# Designing a nanobody against the CapF C-terminal domain

Target, capsular polysaccharide assembling protein CapF C-terminal domain-containing protein: METKNIWNDVQNPLELHTDNRGSIVDIFYKSNIEHVAVINSKPNTLRGNHYHKQSTQHMLMTKGSLEYWYKPANSNEAPQMILAKEGDMVSTFPNEIHALVIRGDGNQFVVFSEGVRGGSDYESDTFRVENIVPEDKMPA

Starting nanobody, numbered sequentially along the chain: QVQLQESGGGLVQPGGSLRLSCAASGSIAGINMLGWYRQPPGKQREWVATIKRDGYTNYADSVKGRFAISRDNAKNTVYLQMNDLKPEDTAVYYCNAERGYGESWGQGTQVTVSS

The predicted pose of the binder on its target:
Amino acid sequence: METKNIWNDVQNPLELHTDNRGSIVDIFYKSNIEHVAVINSKPNTLRGNHYHKQSTQHMLMTKGSLEYWYKPANSNEAPQMILAKEGDMVSTFPNEIHALVIRGDGNQFVVFSEGVRGGSDYESDTFRVENIVPEDKMPA
Amino acid sequence: QVQLQESGGGLVQPGGSLRLSCAASGSIAGINMLGWYRQPPGKQREWVATIKRDGYTNYADSVKGRFAISRDNAKNTVYLQMNDLKPEDTAVYYCNAERGYGESWGQGTQVTVSS
């Protein structure tokens, strides 16, 4: 798992330009993004509880927030959580179990996928596991 | 869009067995992720088992070694063989098919394990 804020954590070759009209920030430059989707989530939604063997996904928060729960696949470690807010992008890498908890008024995020993504390719690279979110942290 | 219908639930004594069936309205051969979930009384729906098109299976820890998921693509049916049933297995059992970001669910079948 890695997280960055697209406005605050800009590194070459990505650029941030600001003028009297506002700001423009690069998200990706010459990256192998093969699939892009927008996800709208209703309040109190649980997504994920799976891992991928090949693909990497980048989830950019455009509205609201996201509790990103994660742990290594095939590990007895306790799951960890980070809160992603508008402008934050969370990257999930191969062999990392992740679950997404959406609270409050729901959210919106954009998913950029590297590697196997889209159609039947997504399901063939997706491995379902038991829920990693603690029962007292589950959405209502 | 596939429609799913479960059957085979009922009342059984502890240590007993049941086989659940899930009939699909159309072909399941192209559906890579099929599964079973359950909702115990007063609890949230929880994952039980998944079967993929290549034969990969996985199970929740509480059912490993007792439950077996299978699929018959020719009959468009998913099965859950439940052995050595325990009172904590009492739940409504739901069949599930995952496609892209979306899911299809059956109506559920009640399983009650009680003496």
């Amino acid at each position: 798992m890695e997280t960055k804020n697209i406005w605050n954590d800009v590194q070459n070759p990505l650029e941030l330009h600001t003028d009297n009209r506002g700001s423009i920030v690069d998200i990706f430059y010459k990256s192998n993004i093969e699939h892009v989707a927008v996800i709208n989530s209703k309040p109190n939604t649980l997504r994920g509880n799976h891992y991928h063997k090949q693909s990497t996904q980048h989830m950019l928060m455009t509205k609201g927030s996201l509790e990103y729960w994660y742990k290594p696949a095939n590990s007895n470690e306790a799951p960890q959580m980070i809160l992603a807010k508008e402008g934050d992008m969370v990257s999930t890498f191969p062999n990392e179990i992740h679950a997404l908890v959406i609270r409050g008024d729901g959210n919106q995020f954009v998913v950029f996928s590297e590697g196997v993504r889209g159609g039947s390719d997504y399901e063939s690279d997706t491995f379902r596991v038991e829920n990693i979110v603690p029962e007292d942290k589950m959405p209502a | 869009q596939v429609q799913l219908q479960e059957s085979g639930g009922g009342l059984v004594q502890p240590g007993g067995s049941l086989r659940l069936s899930c009939a699909a309205s159309g072909s399941i051969a192209g559906i890579n992720m099929l599964g079973w979930y359950r909702q115990p009384p007063g609890k949230q729906r929880e994952w039980v088992a998944t079967i993929k098109r290549d034969g990969y299976t996985n199970y929740a820890d509480s059912v490993k070694g007792r439950f077996a998921i299978s699929r018959d693509n020719a009959k468009n049916t998913v099965y859950l063989q439940m052995n050595d049933l325990k009172p904590e297995d009492t739940a409504v059992y739901y069949c599930n098919a995952e496609r892209g970001y979306g899911e299809s669910w059956g109506q559920g079948t009640q399983v009650t394990v009680s003496s």

All structures and binding effects here are computed, not measured.

1. When it comes to Y101G, in the binder's CDR3, predicted binding gets better. The tyrosine lay against target H35, A37, I39 and R117 and hydrogen-bonded to R117. Glycine gives this up, but its backbone hydrogen-bonds to target E123, as does that of binder R99, which also meets target G119. A smaller, more flexible residue probably lets the loop settle around E123. Y101G enters the working design.

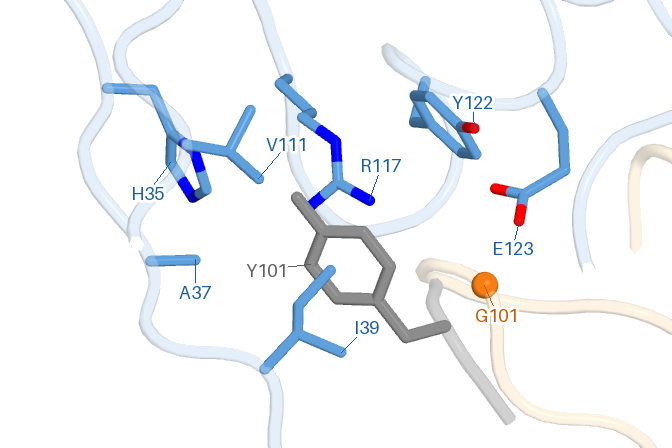
Y101G near target H35, A37, I39, R117 and E123, with the old side chain gray, the new one orange and target residues blue. These views use one predicted model apiece and draw its polar contacts as dashes; the discussion ignores those that don't recur across predictions.

2. The Y56R variant, in CDR2, is predicted to bind the target far worse. Binder Y56 rests against target F127, ring to ring. With arginine the complex cannot be modelled reliably, so the new contacts are unknown, but a flexible, charged chain is plausibly a poor substitute for the ring. Y56 stays.

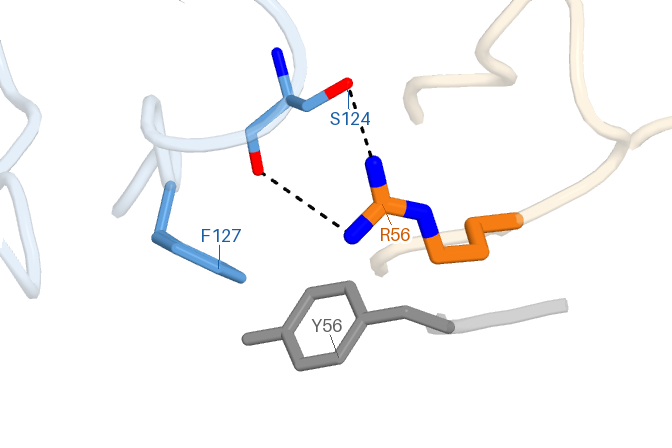
Y56R with target S124 and F127.

3. For T50W, also in CDR2, the computed outcome is strongly negative for binding. The small threonine sits against target R128, whereas the tryptophan variant finds no dependable binding position. The likely reason is that there is too little room for so large a ring. The mutation is dropped.

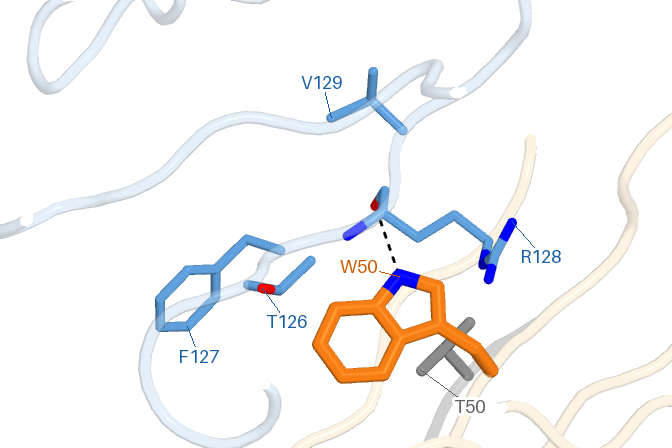
T50W with target T126, F127, R128 and V129.

4. Carrying K52Q in CDR2, the modelled complex appears less stable than the working design. The lysine hydrogen-bonds to the backbone of target E123, S124 and T126. Glutamine keeps only the T126 bond and leans on target F127, while binder M33 and R99 lose hold of E123. A shorter, neutral amide seems unable to replace an ammonium group that serves several backbone carbonyls at once. K52 stays.

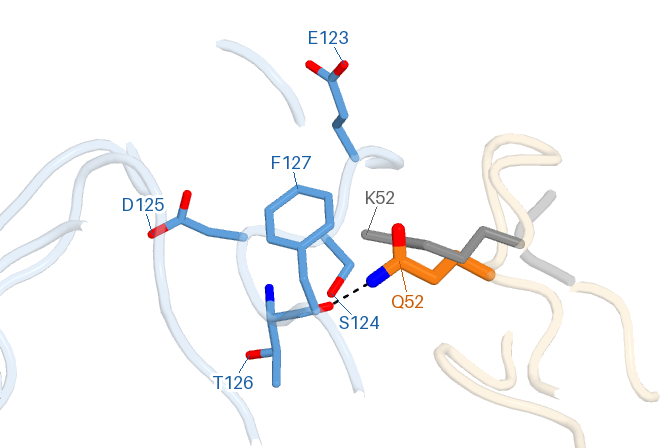
K52Q with target residues E123 to F127.

5. Bearing E98R in CDR3, the binder is predicted to bind much less strongly. The glutamate forms a salt bridge with target R128, and the variant yields no trustworthy model of the complex. Reversing the charge would remove that bridge and put arginine opposite arginine. E98 is retained.

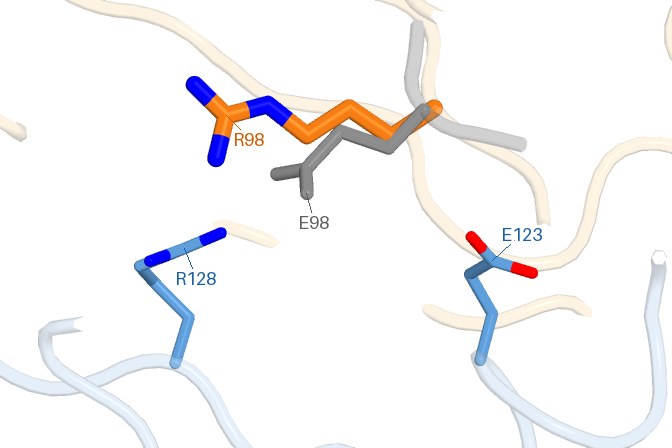
E98R laid onto the earlier design's pose, with target E123 and R128.

6. Computationally, the binder carrying G101P compares unfavorably with the working design. The glycine's backbone hydrogen bond to target E123 disappears, proline makes no lasting contact, and binder R99 loses target G119 and E123. Proline has no backbone NH and restricts the loop's shape, and either could explain the loss. G101 stays.

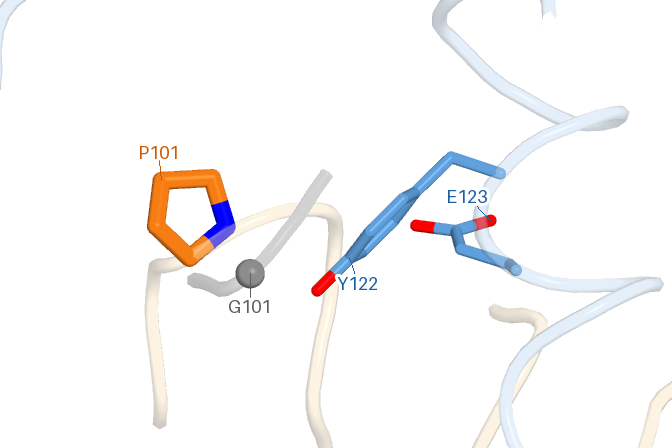
G101P with target Y122 and E123.

7. With R99K in CDR3, predicted binding stays about where it was. The arginine contacts target G119 and bonds to target E123 through its backbone, while lysine only grazes E123. The positive charge is conserved, and the lost contacts seem to matter little. The working design keeps R99.

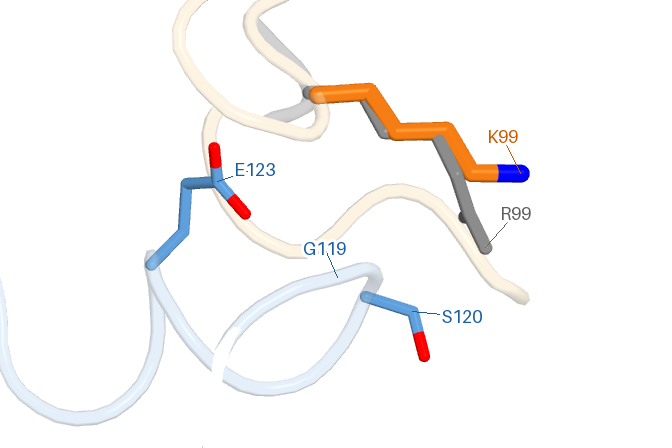
R99K with target G119, S120 and E123.

8. The N32G variant, in CDR1, is predicted to bind the target better. The asparagine lay against target E123, glycine hardly reaches it, and binder R99 loses its backbone bond to E123. The contacts do not explain the gain, though removing the side chain may relieve crowding or strain. N32G is carried forward.

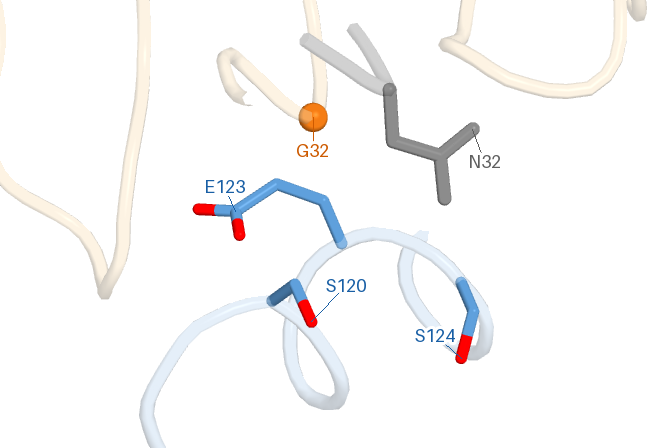
N32G with target S120, E123 and S124.

9. For R99K on this new background, the computed outcome is flat for binding. Binder R99 now only skims target G119, S120 and E123, and lysine brushes E123 alone. With so little contact on either side of the swap, a neutral result is reasonable. R99 remains.

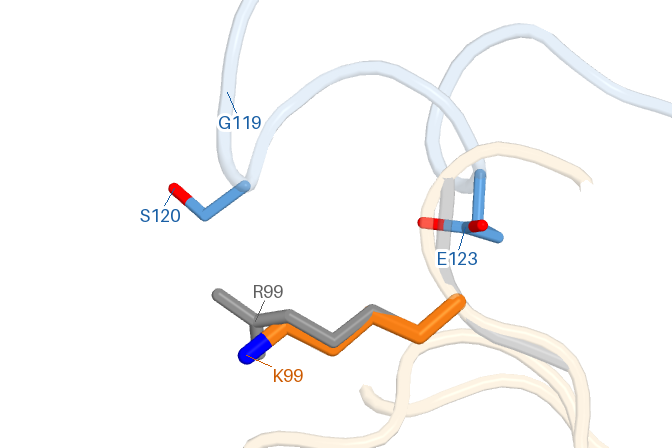
R99K with target G119, S120 and E123.

10. Carrying K52Y, the modelled complex appears far less stable than the working design. The lysine's hydrogen bonds to the backbone of target E123, S124 and T126 are at stake, and with tyrosine no convincing arrangement emerges. Together with K52Q, this suggests that the site needs a slender, positively charged donor. The mutation is discarded.

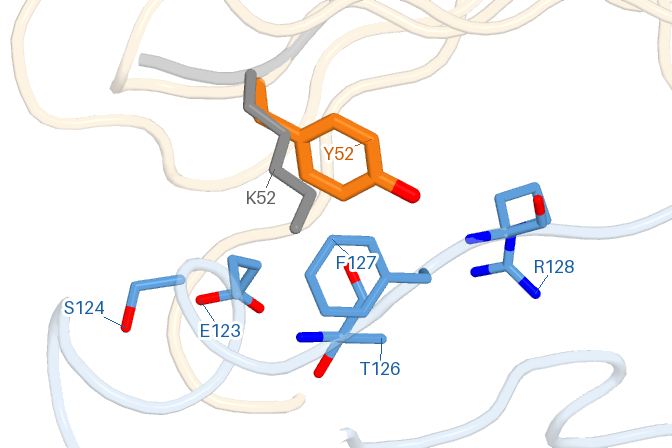
K52Y laid onto the earlier design's pose, with target E123, S124, T126, F127 and R128.

11. Bearing R53K in CDR2, the binder is predicted to bind with essentially unchanged strength. The arginine rests against target S120, which lysine only just reaches. This contact is probably peripheral, so either basic residue serves. The working design keeps R53.

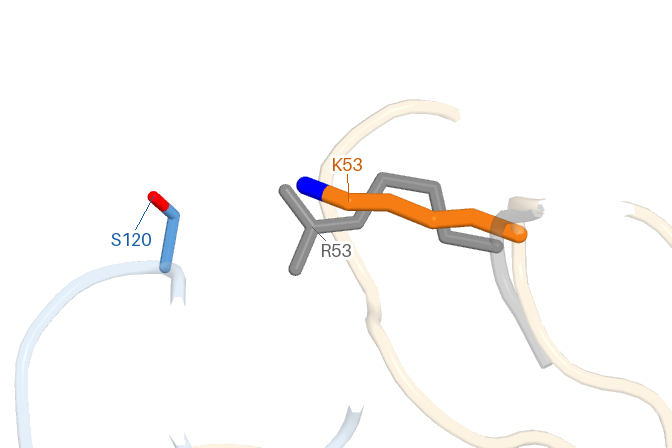
R53K with target S120.

12. Computationally, the binder carrying T50V compares favorably with the working design. Valine sits against target R128 just as threonine did, and binder R99 regains its backbone bond to target E123. Swapping a hydroxyl for a methyl preserves the size, unlike T50W, and may better suit the hydrocarbon stretch of the arginine side chain. T50V joins the working design.

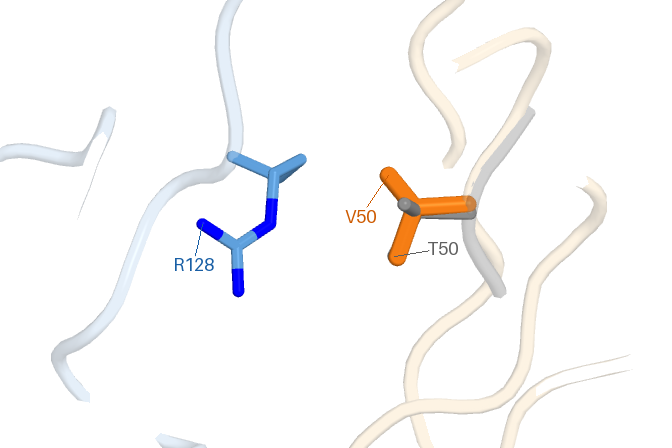
T50V with target R128.

13. When it comes to Y56D, predicted binding gets worse. Aspartate loses the tyrosine's contact with target F127 and makes no stable replacement. Its neighbours suffer too: binder V50 and N58 let go of target R128, and binder K52 no longer lies against target S124. A short, charged side chain presumably cannot cover the phenyl ring. Y56 stays.

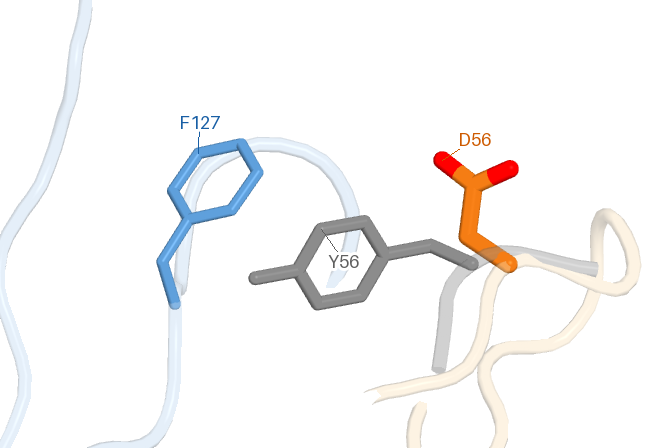
Y56D with target F127.

14. The Y56I variant is predicted to bind the target worse. Isoleucine also fails to hold target F127. Binder K52 now contacts F127 and loses target S124, and binder M33 loses target T126. Hydrophobicity alone appears insufficient: with arginine, aspartate and isoleucine all unfavorable, the reach and flat face of the ring seem to matter. Y56 is retained.

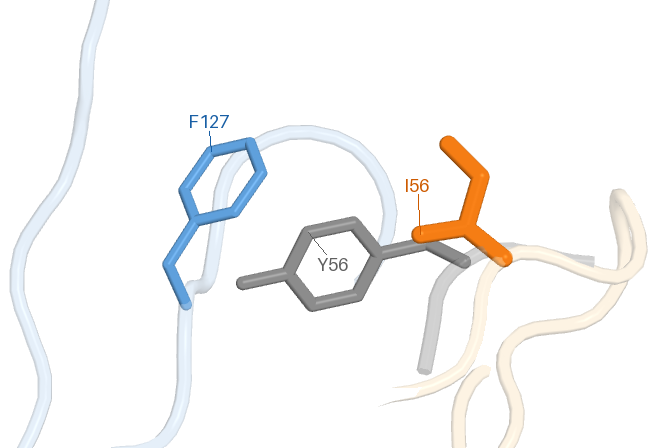
Y56I with target F127.

15. For R99K with V50 in place, the computed outcome is again about neutral. The backbone bond from position 99 to target E123 gives way to glancing contacts with target S120 and E123, while binder R53 gains a salt bridge to target D121. These changes may offset each other, or both may be minor. R99 stays.

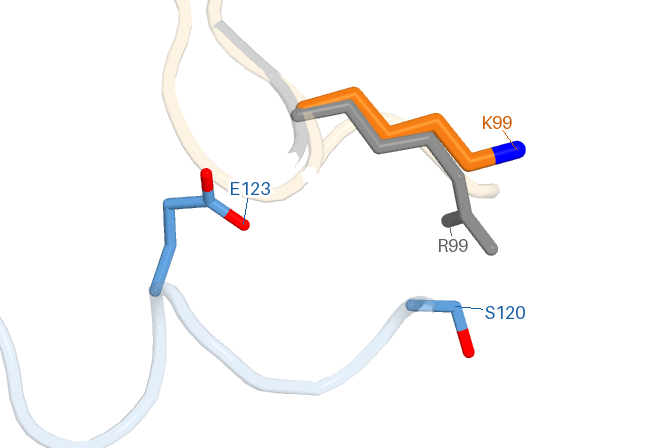
R99K with target S120 and E123.

16. Carrying E98I, the modelled complex appears much less stable than the working design. Isoleucine cannot form the salt bridge to target R128, and no reliable bound structure is found. Since an uncharged residue fares badly too, repulsion alone probably does not explain E98R; the acid itself seems to be needed. E98 is kept.

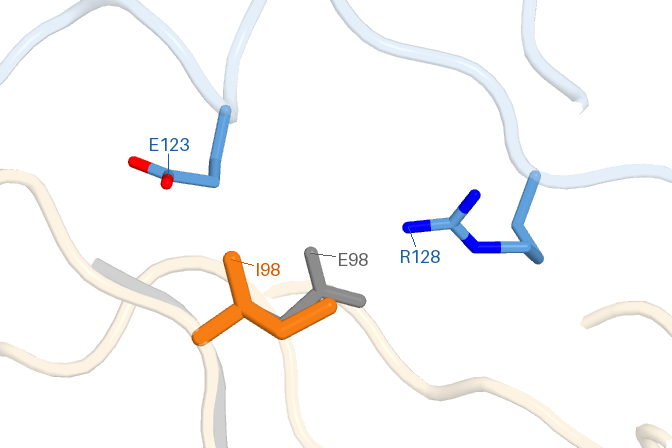
E98I laid onto the earlier design's pose, with target E123 and R128.

17. Bearing G101P, now alongside G32 and V50, the binder is predicted to bind far less strongly. Proline only grazes target Y122, and the backbone bonds from binder positions 99 and 101 to target E123 both vanish. As before, a rigid residue lacking an NH appears to keep CDR3 from engaging E123. G101 stays.

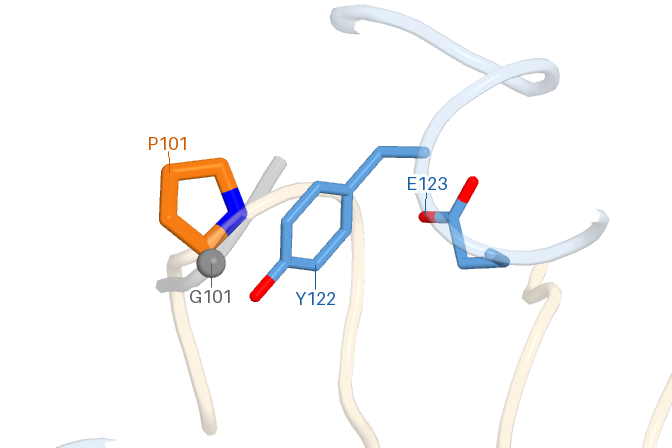
G101P with target Y122 and E123.

The best design carries N32G/T50V/Y101G. It has a confidently modelled interface and is predicted to bind far better than the starting nanobody.

Final sequence: QVQLQESGGGLVQPGGSLRLSCAASGSIAGIGMLGWYRQPPGKQREWVAVIKRDGYTNYADSVKGRFAISRDNAKNTVYLQMNDLKPEDTAVYYCNAERGGGESWGQGTQVTVSS

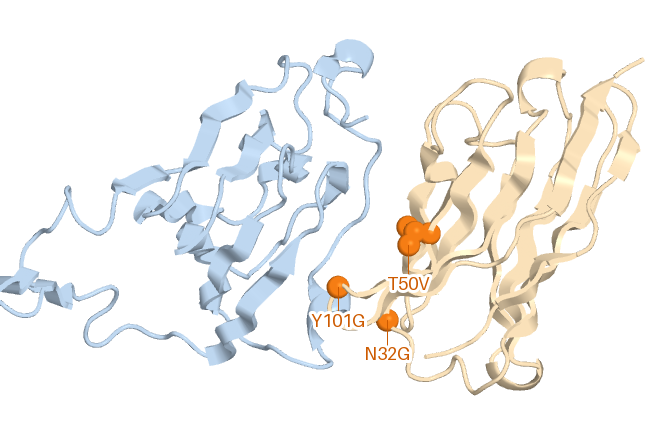
The whole final complex, with the target pale blue, the binder pale orange and the side chains that differ from the start as orange spheres.

The predictions favor a binder that grips the target's short helix and following loop, from E123 to E130. Target R128 wants an acid at binder position 98 and a compact, preferably nonpolar neighbour such as valine at 50. Target F127 is best met by the tyrosine ring at 56, and the backbone of target E123, S124 and T126 by lysine at 52. The E123 side chain is held by the backbone of binder residues 99 to 101, with glycine favored at 101, as it is at 32 in CDR1. Positions 53 and 99 accept either arginine or lysine.

Other binder residues contribute in the model but were never varied: M33 against target E123 and T126, W47 along R128 to E130, N58 at the R128 backbone, A60 and D61 beside E130 (D61 despite sharing its charge), and Q44 at M138 and P139. The predictions argue against removing the acid at 98, replacing the lysine at 52 or the ring at 56, adding tryptophan's bulk at 50, and placing proline or the original tyrosine at 101.